Changing a nanobody against a bacterial HicB-like antitoxin

Our target is a bacterial protein containing a HicB-like antitoxin domain.

Here is its sequence: MKFIYPAVFKKKTDGGYAAYFPDLEFCEASGETLDDAIDNANEAARTWITVELEEDEPILPHVSDPEDILLAEDELIRNISVNIRFYEGWDE

And here is the starting nanobody, numbered sequentially rather than by an antibody scheme: QLQLVESGGGLVQAGGSLRLSCTASGSYRRIGWFRQGPGKEREFVAYINSAGSSTYYADSVKGRFTISRDNAKNTLYLQMNSLKSEDTAVYYCAASVYGYSYSLVWGKGTRVTVSS

Predicted complex (target, then binder):
């Protein structure tokens, strides 16, 4: 099943990137390049959603419209697509 | 209304250990720790799910910090080992709650100072 959430990336003064998800509390990532930060944000979101799906009654957050997210001058936004297979590893 | 009360902060030498506690007065879905060092923005440290079975850590603390819960006491713990001066911060317990909002409820924080 495919899940998409926007992530905000902020360029750090040391050349790396920090990322957070407006809709996923606790979900943060970073990387030395934008590509690294995007990959790490994908893994962080995949883990976040997997942990939520382990609840008896999962509640996935609302997906914000990227156009409604206020960005600072040094920020950019990307939709992060996560693909999760519900039964893989659960039928052990 | 959910309230979170942290305790266990203090002064500790580098290389030492400290355990933080957070007692919750209500229900939540996901709970964890953030910290804010002097002159820095608040940063994520760790979270744990409501069952206590799944954990996630920031890279900067992975392998040194352990998050856990005691559901009978409605208490969250953060075991901090091999402390470094960079771990000096106010540590905040935070939780997401059920309902229409995904905003976090925050504790008042507990101060940890790691001296060299």
């Amino acid at each position: 099943m495919k899940f998409i959430y926007p992530a905000v990336f902020k360029k750090k003064t040391d050349g790396g990137y920090a990322a957070y998800f407006p809709d996923l509390e606790f979900c943060e990532a970073s990387g030395e390049t934008l590509d690294d930060a995007i990959d790490n944000a994908n893994e962080a979101a995949r883990t976040w959603i997997t942990v939520e799906l382990e609840e008896d009654e999962p509640i996935l957050p609302h997906v914000s419209d990227p156009e409604d997210i206020l960005l600072a001058e040094d920020e950019l936004i990307r939709n992060i697509s996560v693909n999760i297979r519900f039964y893989e590893g659960w039928d052990e | 209304q959910l309230q979170l009360v942290e305790s266990g902060g203090g002064l500790v030498q580098a290389g030492g250990s400290l355990r933080l506690s957070c007692t919750a007065s209500g229900s939540y879905r996901r709970i964890g720790w953030f910290r804010q060092g002097p002159g820095k923005e608040r940063e994520f440290v760790a979270y744990i799910n409501s069952a206590g079975s799944s954990t996630y850590y920031a890279d900067s603390v992975k392998g040194r910090f352990t998050i856990s819960r005691d559901n009978a006491k409605n208490t969250l713990y953060l075991q901090m080992n091999s402390l470094k001066s960079e771990d000096t911060a106010v540590y905040y317990c935070a939780a997401s709650v059920y309902g229409y909002s995904y905003s976090l409820v925050w504790g008042k924080g507990t101060r940890v100072t790691v001296s060299s």

Every structure and every effect on binding that follows is predicted by computation, not measured.

We begin with Ser103Pro, following which the binder is predicted to bind about as strongly as before. The serine only grazes the target's Glu25, and the proline makes no lasting contact, so there seems to be little at stake. The starting design remains the incumbent, our best so far and the basis for the next variant.

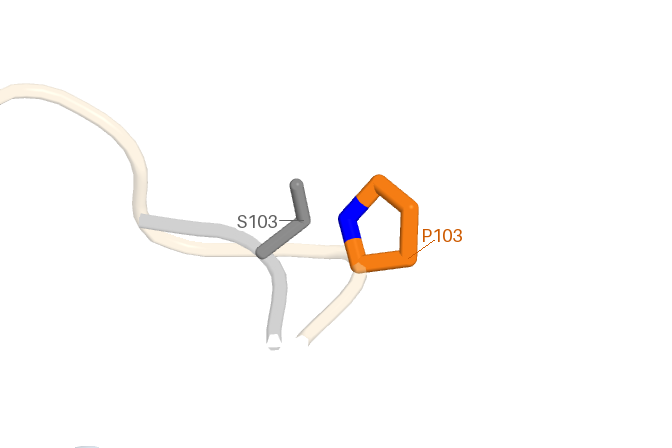
Ser103Pro, with the old binder laid onto the new pose, the old side chain gray and the new one orange; target residues, blue in the close-ups, are too distant to appear here. Dashes in these pictures mark polar contacts in a single prediction; the description keeps to bonds found in a majority of the models.

The Arg30His variant is expected to bind far less tightly than the incumbent. The binder's Arg30 lies against the target's Phe26, Trp48 and Val51, hydrogen-bonds to the Trp48 backbone and forms a salt bridge with Glu52. With histidine, no reliable bound pose emerges. Shorter and mostly uncharged, it probably cannot reproduce those polar contacts.

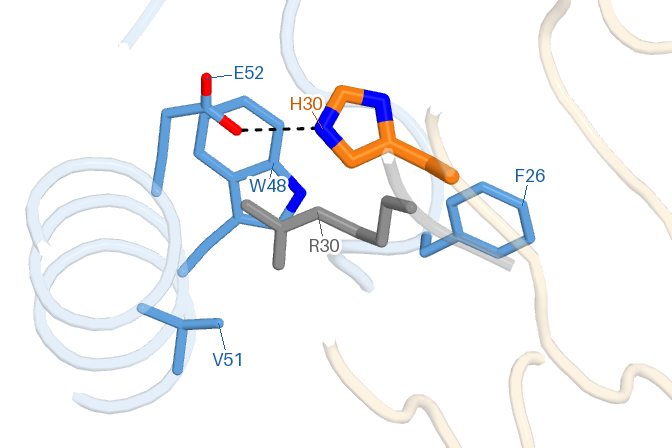
Arg30His among the target's Phe26, Trp48, Val51 and Glu52.

With Gly99Pro + Tyr100Gly in place, the binder's predicted hold tightens. Neither original residue has a steady partner. Now Pro99 rests against the target's Glu52 and Ile59, and the Gly100 backbone hydrogen-bonds to its Glu25. The binder's Ala94 also meets target Phe26, and its Ser96 bonds to Glu25. Proline restricts a backbone while glycine frees it, so the loop may settle into a better shape, though we cannot credit either change alone. Both go forward in the new incumbent.

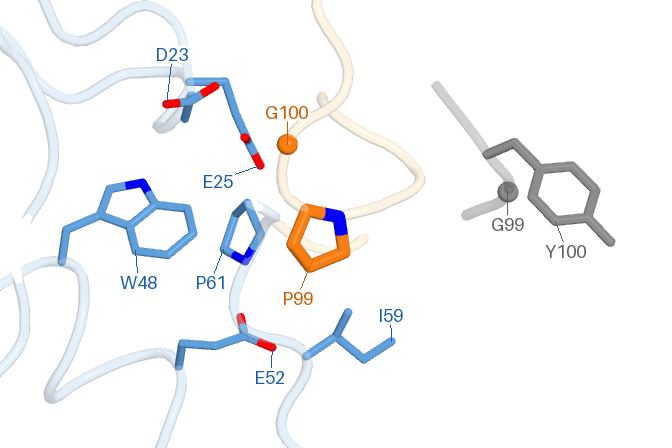
Gly99Pro + Tyr100Gly, with the old binder laid onto the new pose, near target residues including Glu25, Glu52 and Ile59.

Computed affinity following Gly32Glu turns out much lower. The binder's Gly32 sits just within reach of the target's Phe26, and with glutamate the complex has no convincing arrangement. My reading is that a charged side chain fits poorly beside that aromatic ring, where previously there was no side chain at all.

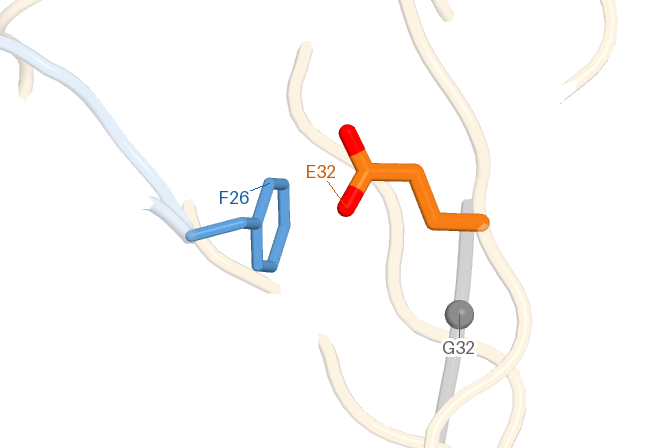
Gly32Glu beside the target's Phe26.

Taken on its own, Tyr98Leu appears neutral for predicted binding. Tyrosine brushes the target's Glu25, and leucine brushes both Glu25 and Ile59. Nearby, the binder's Ser96 trades its contacts with Glu25 for packing against target Phe26, while the backbones of binder Ser101 and Tyr102 take up hydrogen bonds to Glu25. The loop seems to have comparable ways of meeting this surface. We keep Tyr98.

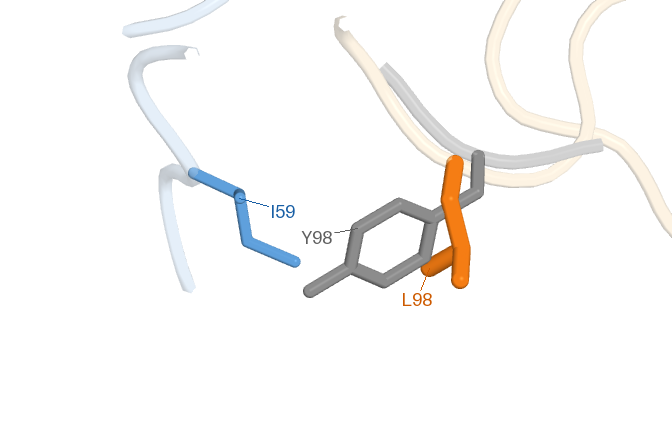
Tyr98Leu near the target's Ile59.

Following Tyr47Leu + Pro99Tyr, the binder is predicted to bind far more weakly. In the incumbent, Tyr47 leans on the target's Phe26, and Pro99 on its Glu52 and Ile59. The variant cannot be placed with confidence. Losing an aromatic partner for Phe26 is a plausible cause, but this pair does not separate the two changes.

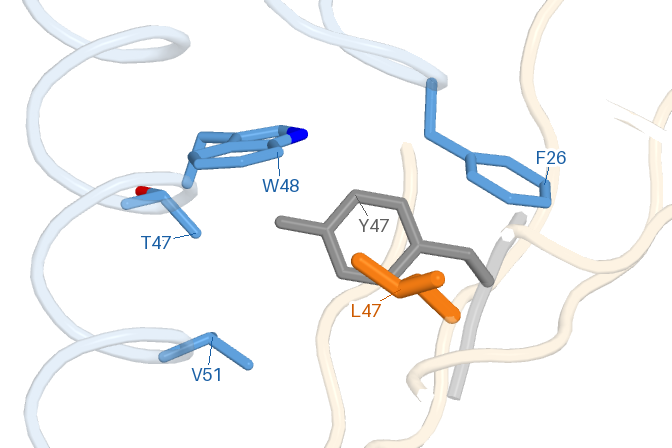
Tyr47Leu with the target's Phe26, Thr47, Trp48 and Val51.

The Tyr56Asp variant should, by prediction, bind about as well as the incumbent. Tyrosine covers the target's Ala44 and Thr47, both in a helix, while aspartate keeps only Thr47. So swapping this ring for a small acid costs little, suggesting that its extra packing is dispensable. The incumbent stays.

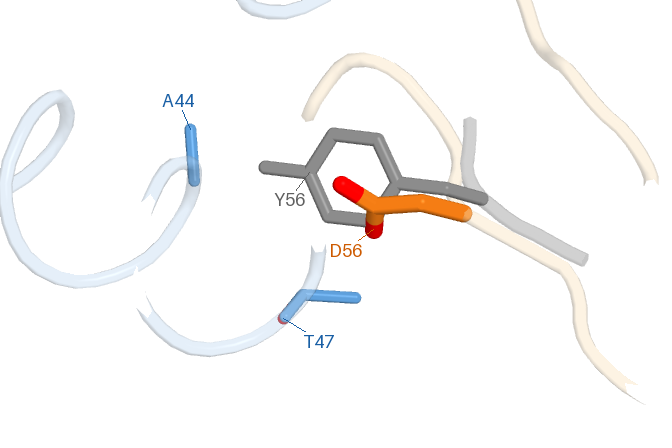
Tyr56Asp next to the target's Ala44 and Thr47.

Once Tyr47Asn + Ser54Arg is present, the modelled hold loosens sharply, and no dependable pose remains. Before the changes, the binder's Tyr47 contacts target Phe26, while its Ser54 touches target Val51 and hydrogen-bonds to Glu54. Asparagine may leave Phe26 poorly covered, or arginine may be too large for the serine's place despite the neighboring acid. We cannot tell which.

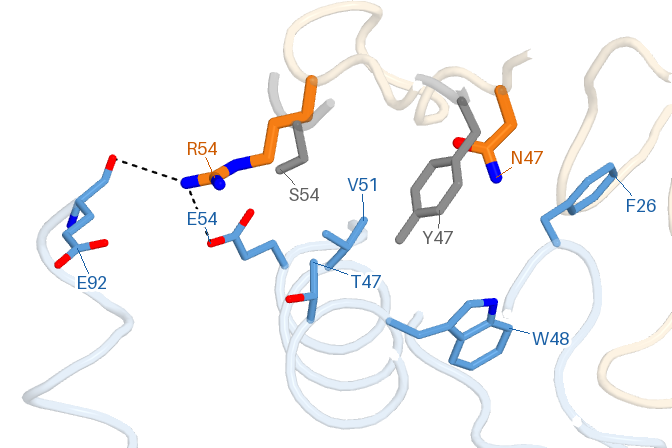
Tyr47Asn + Ser54Arg with target residues including Phe26, Trp48, Val51 and Glu54.

Predicted affinity after Arg30Val comes out far lower, with no trustworthy placement of the binder. Valine is hydrophobic, which might seem suitable for the target's Phe26, Trp48 and Val51. But it is much shorter than arginine, and its side chain can bond neither to the Trp48 backbone nor to Glu52. Reach and polarity are probably both missed.

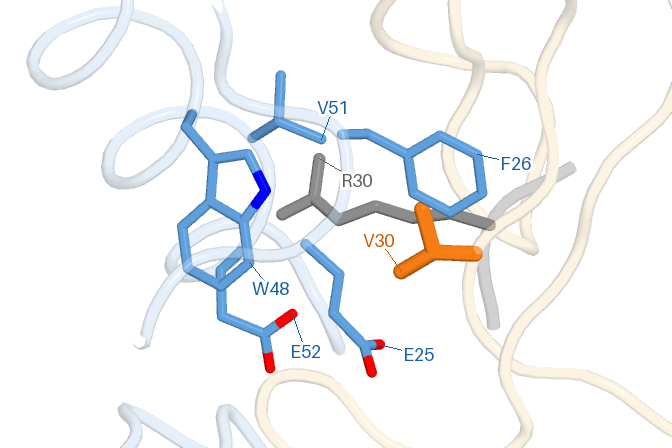
Arg30Val facing the target's Glu25, Phe26, Trp48, Val51 and Glu52.

By itself, Arg29Tyr appears to disfavor binding in the prediction. Arg29 forms a salt bridge with the target's Glu52, lies along Glu55 and hydrogen-bonds to the Glu57 backbone. Tyrosine instead offers a hydrogen bond to Glu52 and packing against Ile59. The binder's Arg30 also switches its hydrogen bond from the backbone of target Trp48 to that of Ile59, and although binder Ser50 gains bonds to Glu55, Ala94 and Ser96 of the binder lose packing. This acidic patch seems to prefer a positive charge.

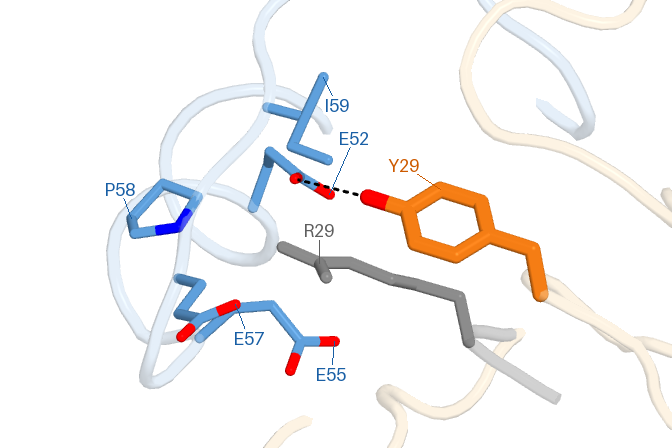
Arg29Tyr beside the target's Glu52, Glu55, Glu57, Pro58 and Ile59.

Following Arg30Met + Pro99Gly, computed binding is much weaker, and the pose becomes uncertain. Methionine can mimic arginine's greasy stem, but not its bonds to the target's Glu52 and Trp48 backbone. Glycine removes the ring that rests on the target's Glu52 and Ile59. The earlier single changes make the loss of Arg30 the likelier cause, though glycine could contribute.

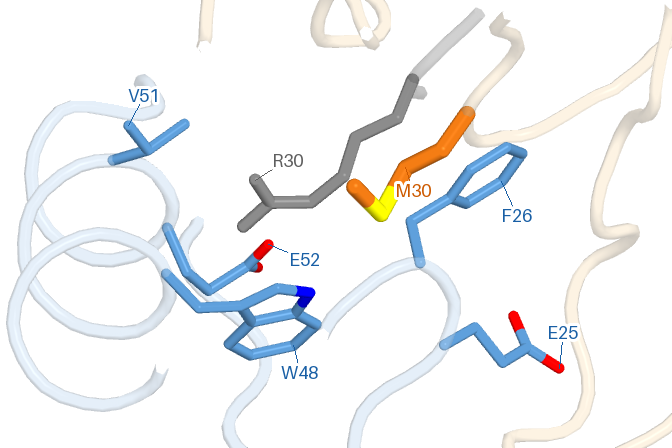
Arg30Met among the target's Glu25, Phe26, Trp48, Val51 and Glu52.

The Asn49Arg variant is expected to bind less tightly than the incumbent. Asparagine simply sits against the target's Val51, whereas arginine makes salt bridges with its Glu52 and Glu55, and other contacts appear at its Glu28 and Glu55. But look at the price. The binder's Arg29 and Arg30 lose their hydrogen bonds to the target backbone, and its Ser54 loses the bond to target Glu54. The added arginine may be disturbing a network worth more than it brings.

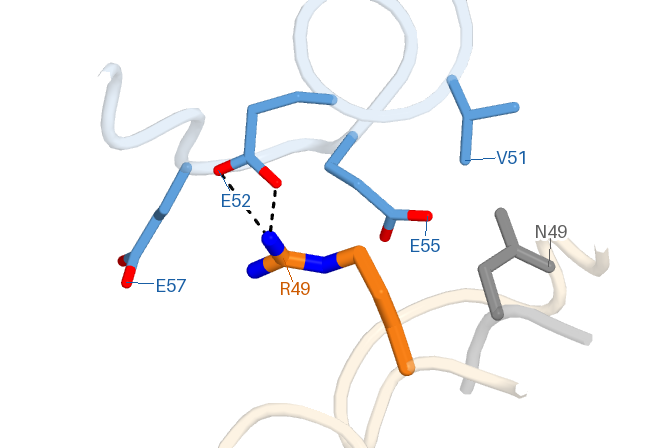
Asn49Arg with the target's Val51, Glu52, Glu55 and Glu57.

With Arg29Tyr + Arg30Gln present, the predicted grip loosens greatly, and we get no credible pose. Both original arginines pair with the target's Glu52, and each bonds to the target backbone. Tyrosine and glutamine can donate hydrogen bonds, but neither carries a charge, which probably matters here. How the loss divides between them is unresolved.

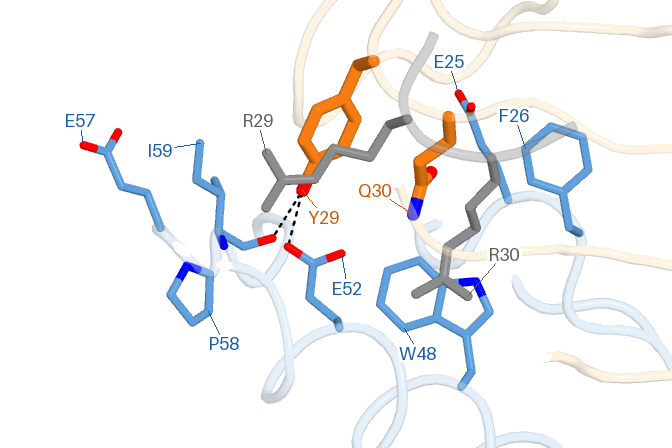
Arg29Tyr + Arg30Gln near target residues including Phe26, Trp48, Glu52 and Glu57.

Modelled affinity following Arg30His + Tyr56Thr turns out far lower. The changes remove the arginine that links the target's Phe26, Trp48, Val51 and Glu52, along with the ring over its Ala44 and Thr47, and the binder finds no clear seat. Since Arg30His is damaging alone and position 56 tolerates aspartate, I suspect the histidine.

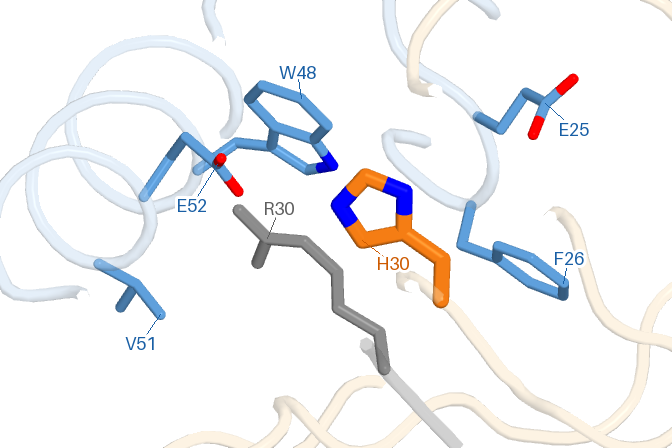
Arg30His with the target's Glu25, Phe26, Trp48, Val51 and Glu52.

Taken alone, Ile31Met appears to favor predicted binding, and by a large margin. Both side chains only skim the target's Phe26. What differs is that the binder's Ser50 gains hydrogen bonds to target Glu55 through its backbone and side chain. Methionine may adjust the nanobody's own packing, but those bonds also appear with Arg29Tyr, so the contacts do not fully explain the gain. Met31 joins Pro99 and Gly100 in the new incumbent.

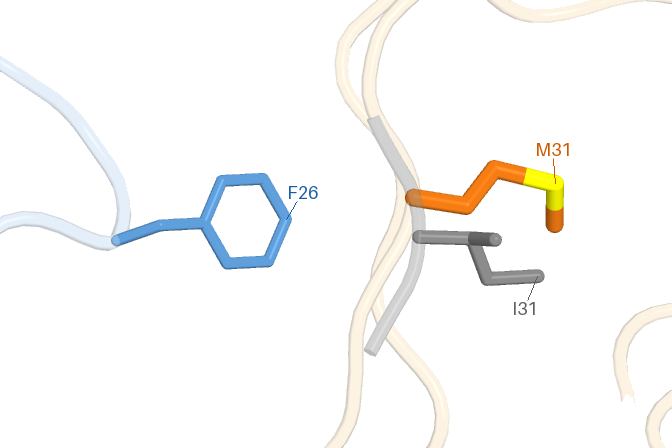
Ile31Met beside the target's Phe26.

Following Pro99Tyr, this binder is predicted to bind about as strongly as before. Proline touches the target's Ile59, while tyrosine finds no regular partner. The binder's Gly100 lets go of target Glu25, and its Arg29 of Glu55. In apparent compensation, binder Tyr102 settles against Ile59 and hydrogen-bonds to that residue's backbone and to target Glu52. We keep the proline, but this tolerance points toward Tyr47Leu as the trouble in the earlier pair, although the incumbent has since changed.

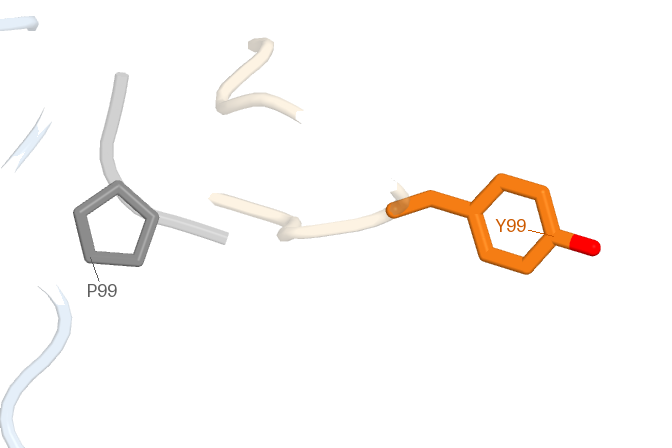
Pro99Tyr, with the old binder laid onto the new pose and no target residue near enough to draw.

The Arg30Phe variant is expected to bind far less tightly than the incumbent. Here we do have a pose to examine. Phenylalanine nestles against the target's Phe26, Trp48, Val51, Glu52 and Glu55, yet it lacks arginine's salt bridge to Glu52 and hydrogen bond to the Trp48 backbone. The binder's Arg29 also loses target Glu55 and Glu57, and its Gly100 loses Glu25. Broad packing, it seems, cannot substitute for the polar contacts at this position.

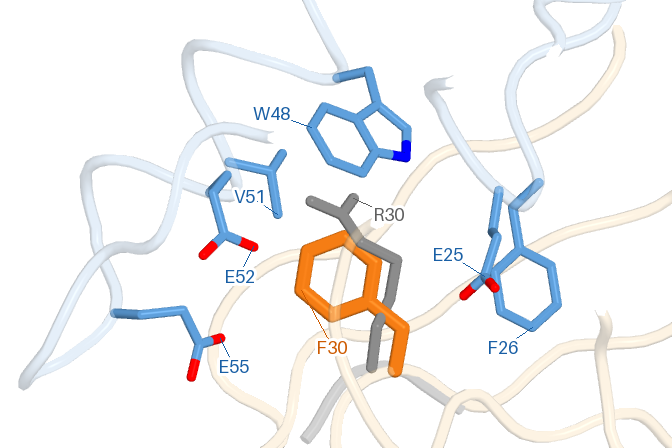
Arg30Phe among the target's Glu25, Phe26, Trp48, Val51, Glu52 and Glu55.

When Gly32Asp + Gly100Ala is present, the computed hold loosens severely, leaving no well-defined complex. In the incumbent, Gly32 lies at the edge of target Phe26, and the Gly100 backbone bonds to target Glu25. An acid at position 32 recalls Gly32Glu and may be explanation enough, but alanine could also hinder a loop shape that glycine allows.

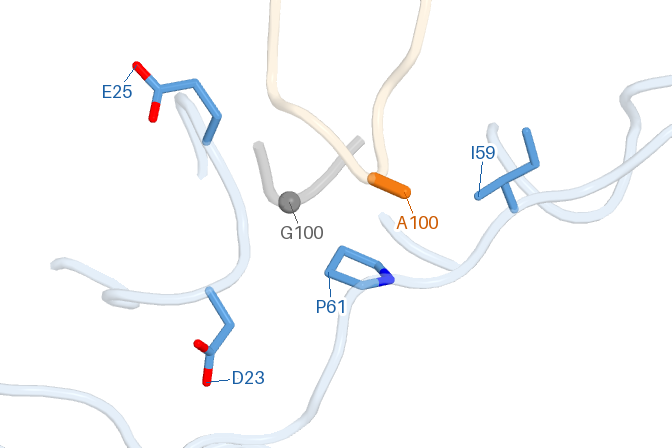
Gly100Ala near the target's Asp23, Glu25, Ile59 and Pro61.

Predicted affinity following Ser96Lys + Leu104Lys is much lower, again without a reliable pose. The binder's Ser96 lightly touches the target's Glu25 and Phe26, and its Leu104 packs against both. Lysines might seem good partners for Glu25, but they would also crowd charge around Phe26 and remove a hydrophobic contact. Either change could be responsible, and neither is kept.

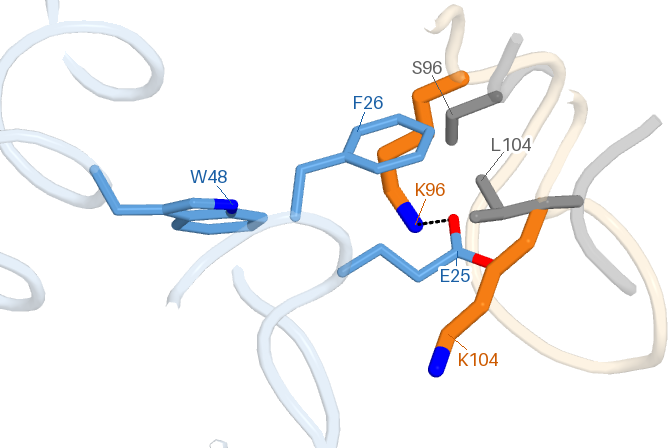
Ser96Lys + Leu104Lys with the target's Glu25, Phe26 and Trp48.

The best design overall therefore carries Ile31Met + Gly99Pro + Tyr100Gly, and it is predicted to bind far better than the starting nanobody, with a confidently modelled interface.

Here is its sequence: QLQLVESGGGLVQAGGSLRLSCTASGSYRRMGWFRQGPGKEREFVAYINSAGSSTYYADSVKGRFTISRDNAKNTLYLQMNSLKSEDTAVYYCAASVYPGSYSLVWGKGTRVTVSS

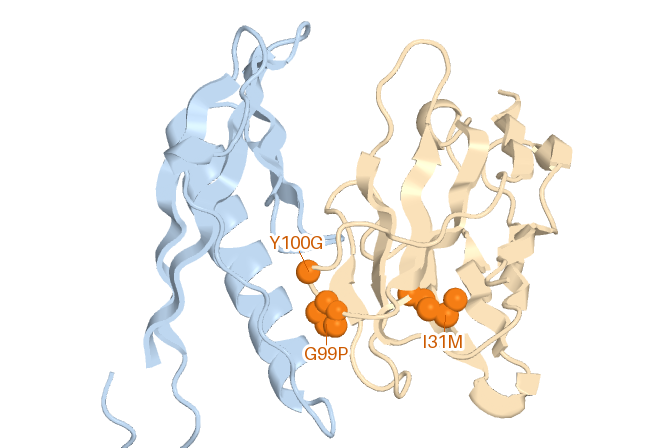
The whole final complex, with the target pale blue, the binder pale orange, and Ile31Met, Gly99Pro and Tyr100Gly marked by orange spheres.

So what does this target want from a binder? Above all, the predictions favor arginine at binder position 30, where one side chain can pack against the target's Phe26 and Trp48, bond to the Trp48 backbone and pair with Glu52. Every variant that replaces it fares far worse. They also prefer arginine to tyrosine at position 29, facing the target's Glu52, Glu55 and Glu57.

Around the target's Phe26, they favor a nonpolar surface, supplied by the binder's Phe34, Phe44, Tyr47, Ala94 and Leu104, with glycine at 32 and methionine at 31. The evidence for Tyr47 and Leu104 comes from paired changes, and that for Phe34, Phe44 and Ala94 from contacts alone. Small polar residues, the binder's Ser50 and Ser54, meet the target's Glu55 and Glu54. In the binder's long loop, Pro99 and Gly100 help as a pair, although the proline is replaceable by tyrosine, and positions 56, 98 and 103 each tolerate the single change tried alone there.

The predictions argue against acids at binder position 32, against lysines at 96 and 104 together, and against adding positive charge merely because the target is acidic. They favor a binder that keeps Phe26 covered and preserves its arginines' hydrogen bonds to the target backbone.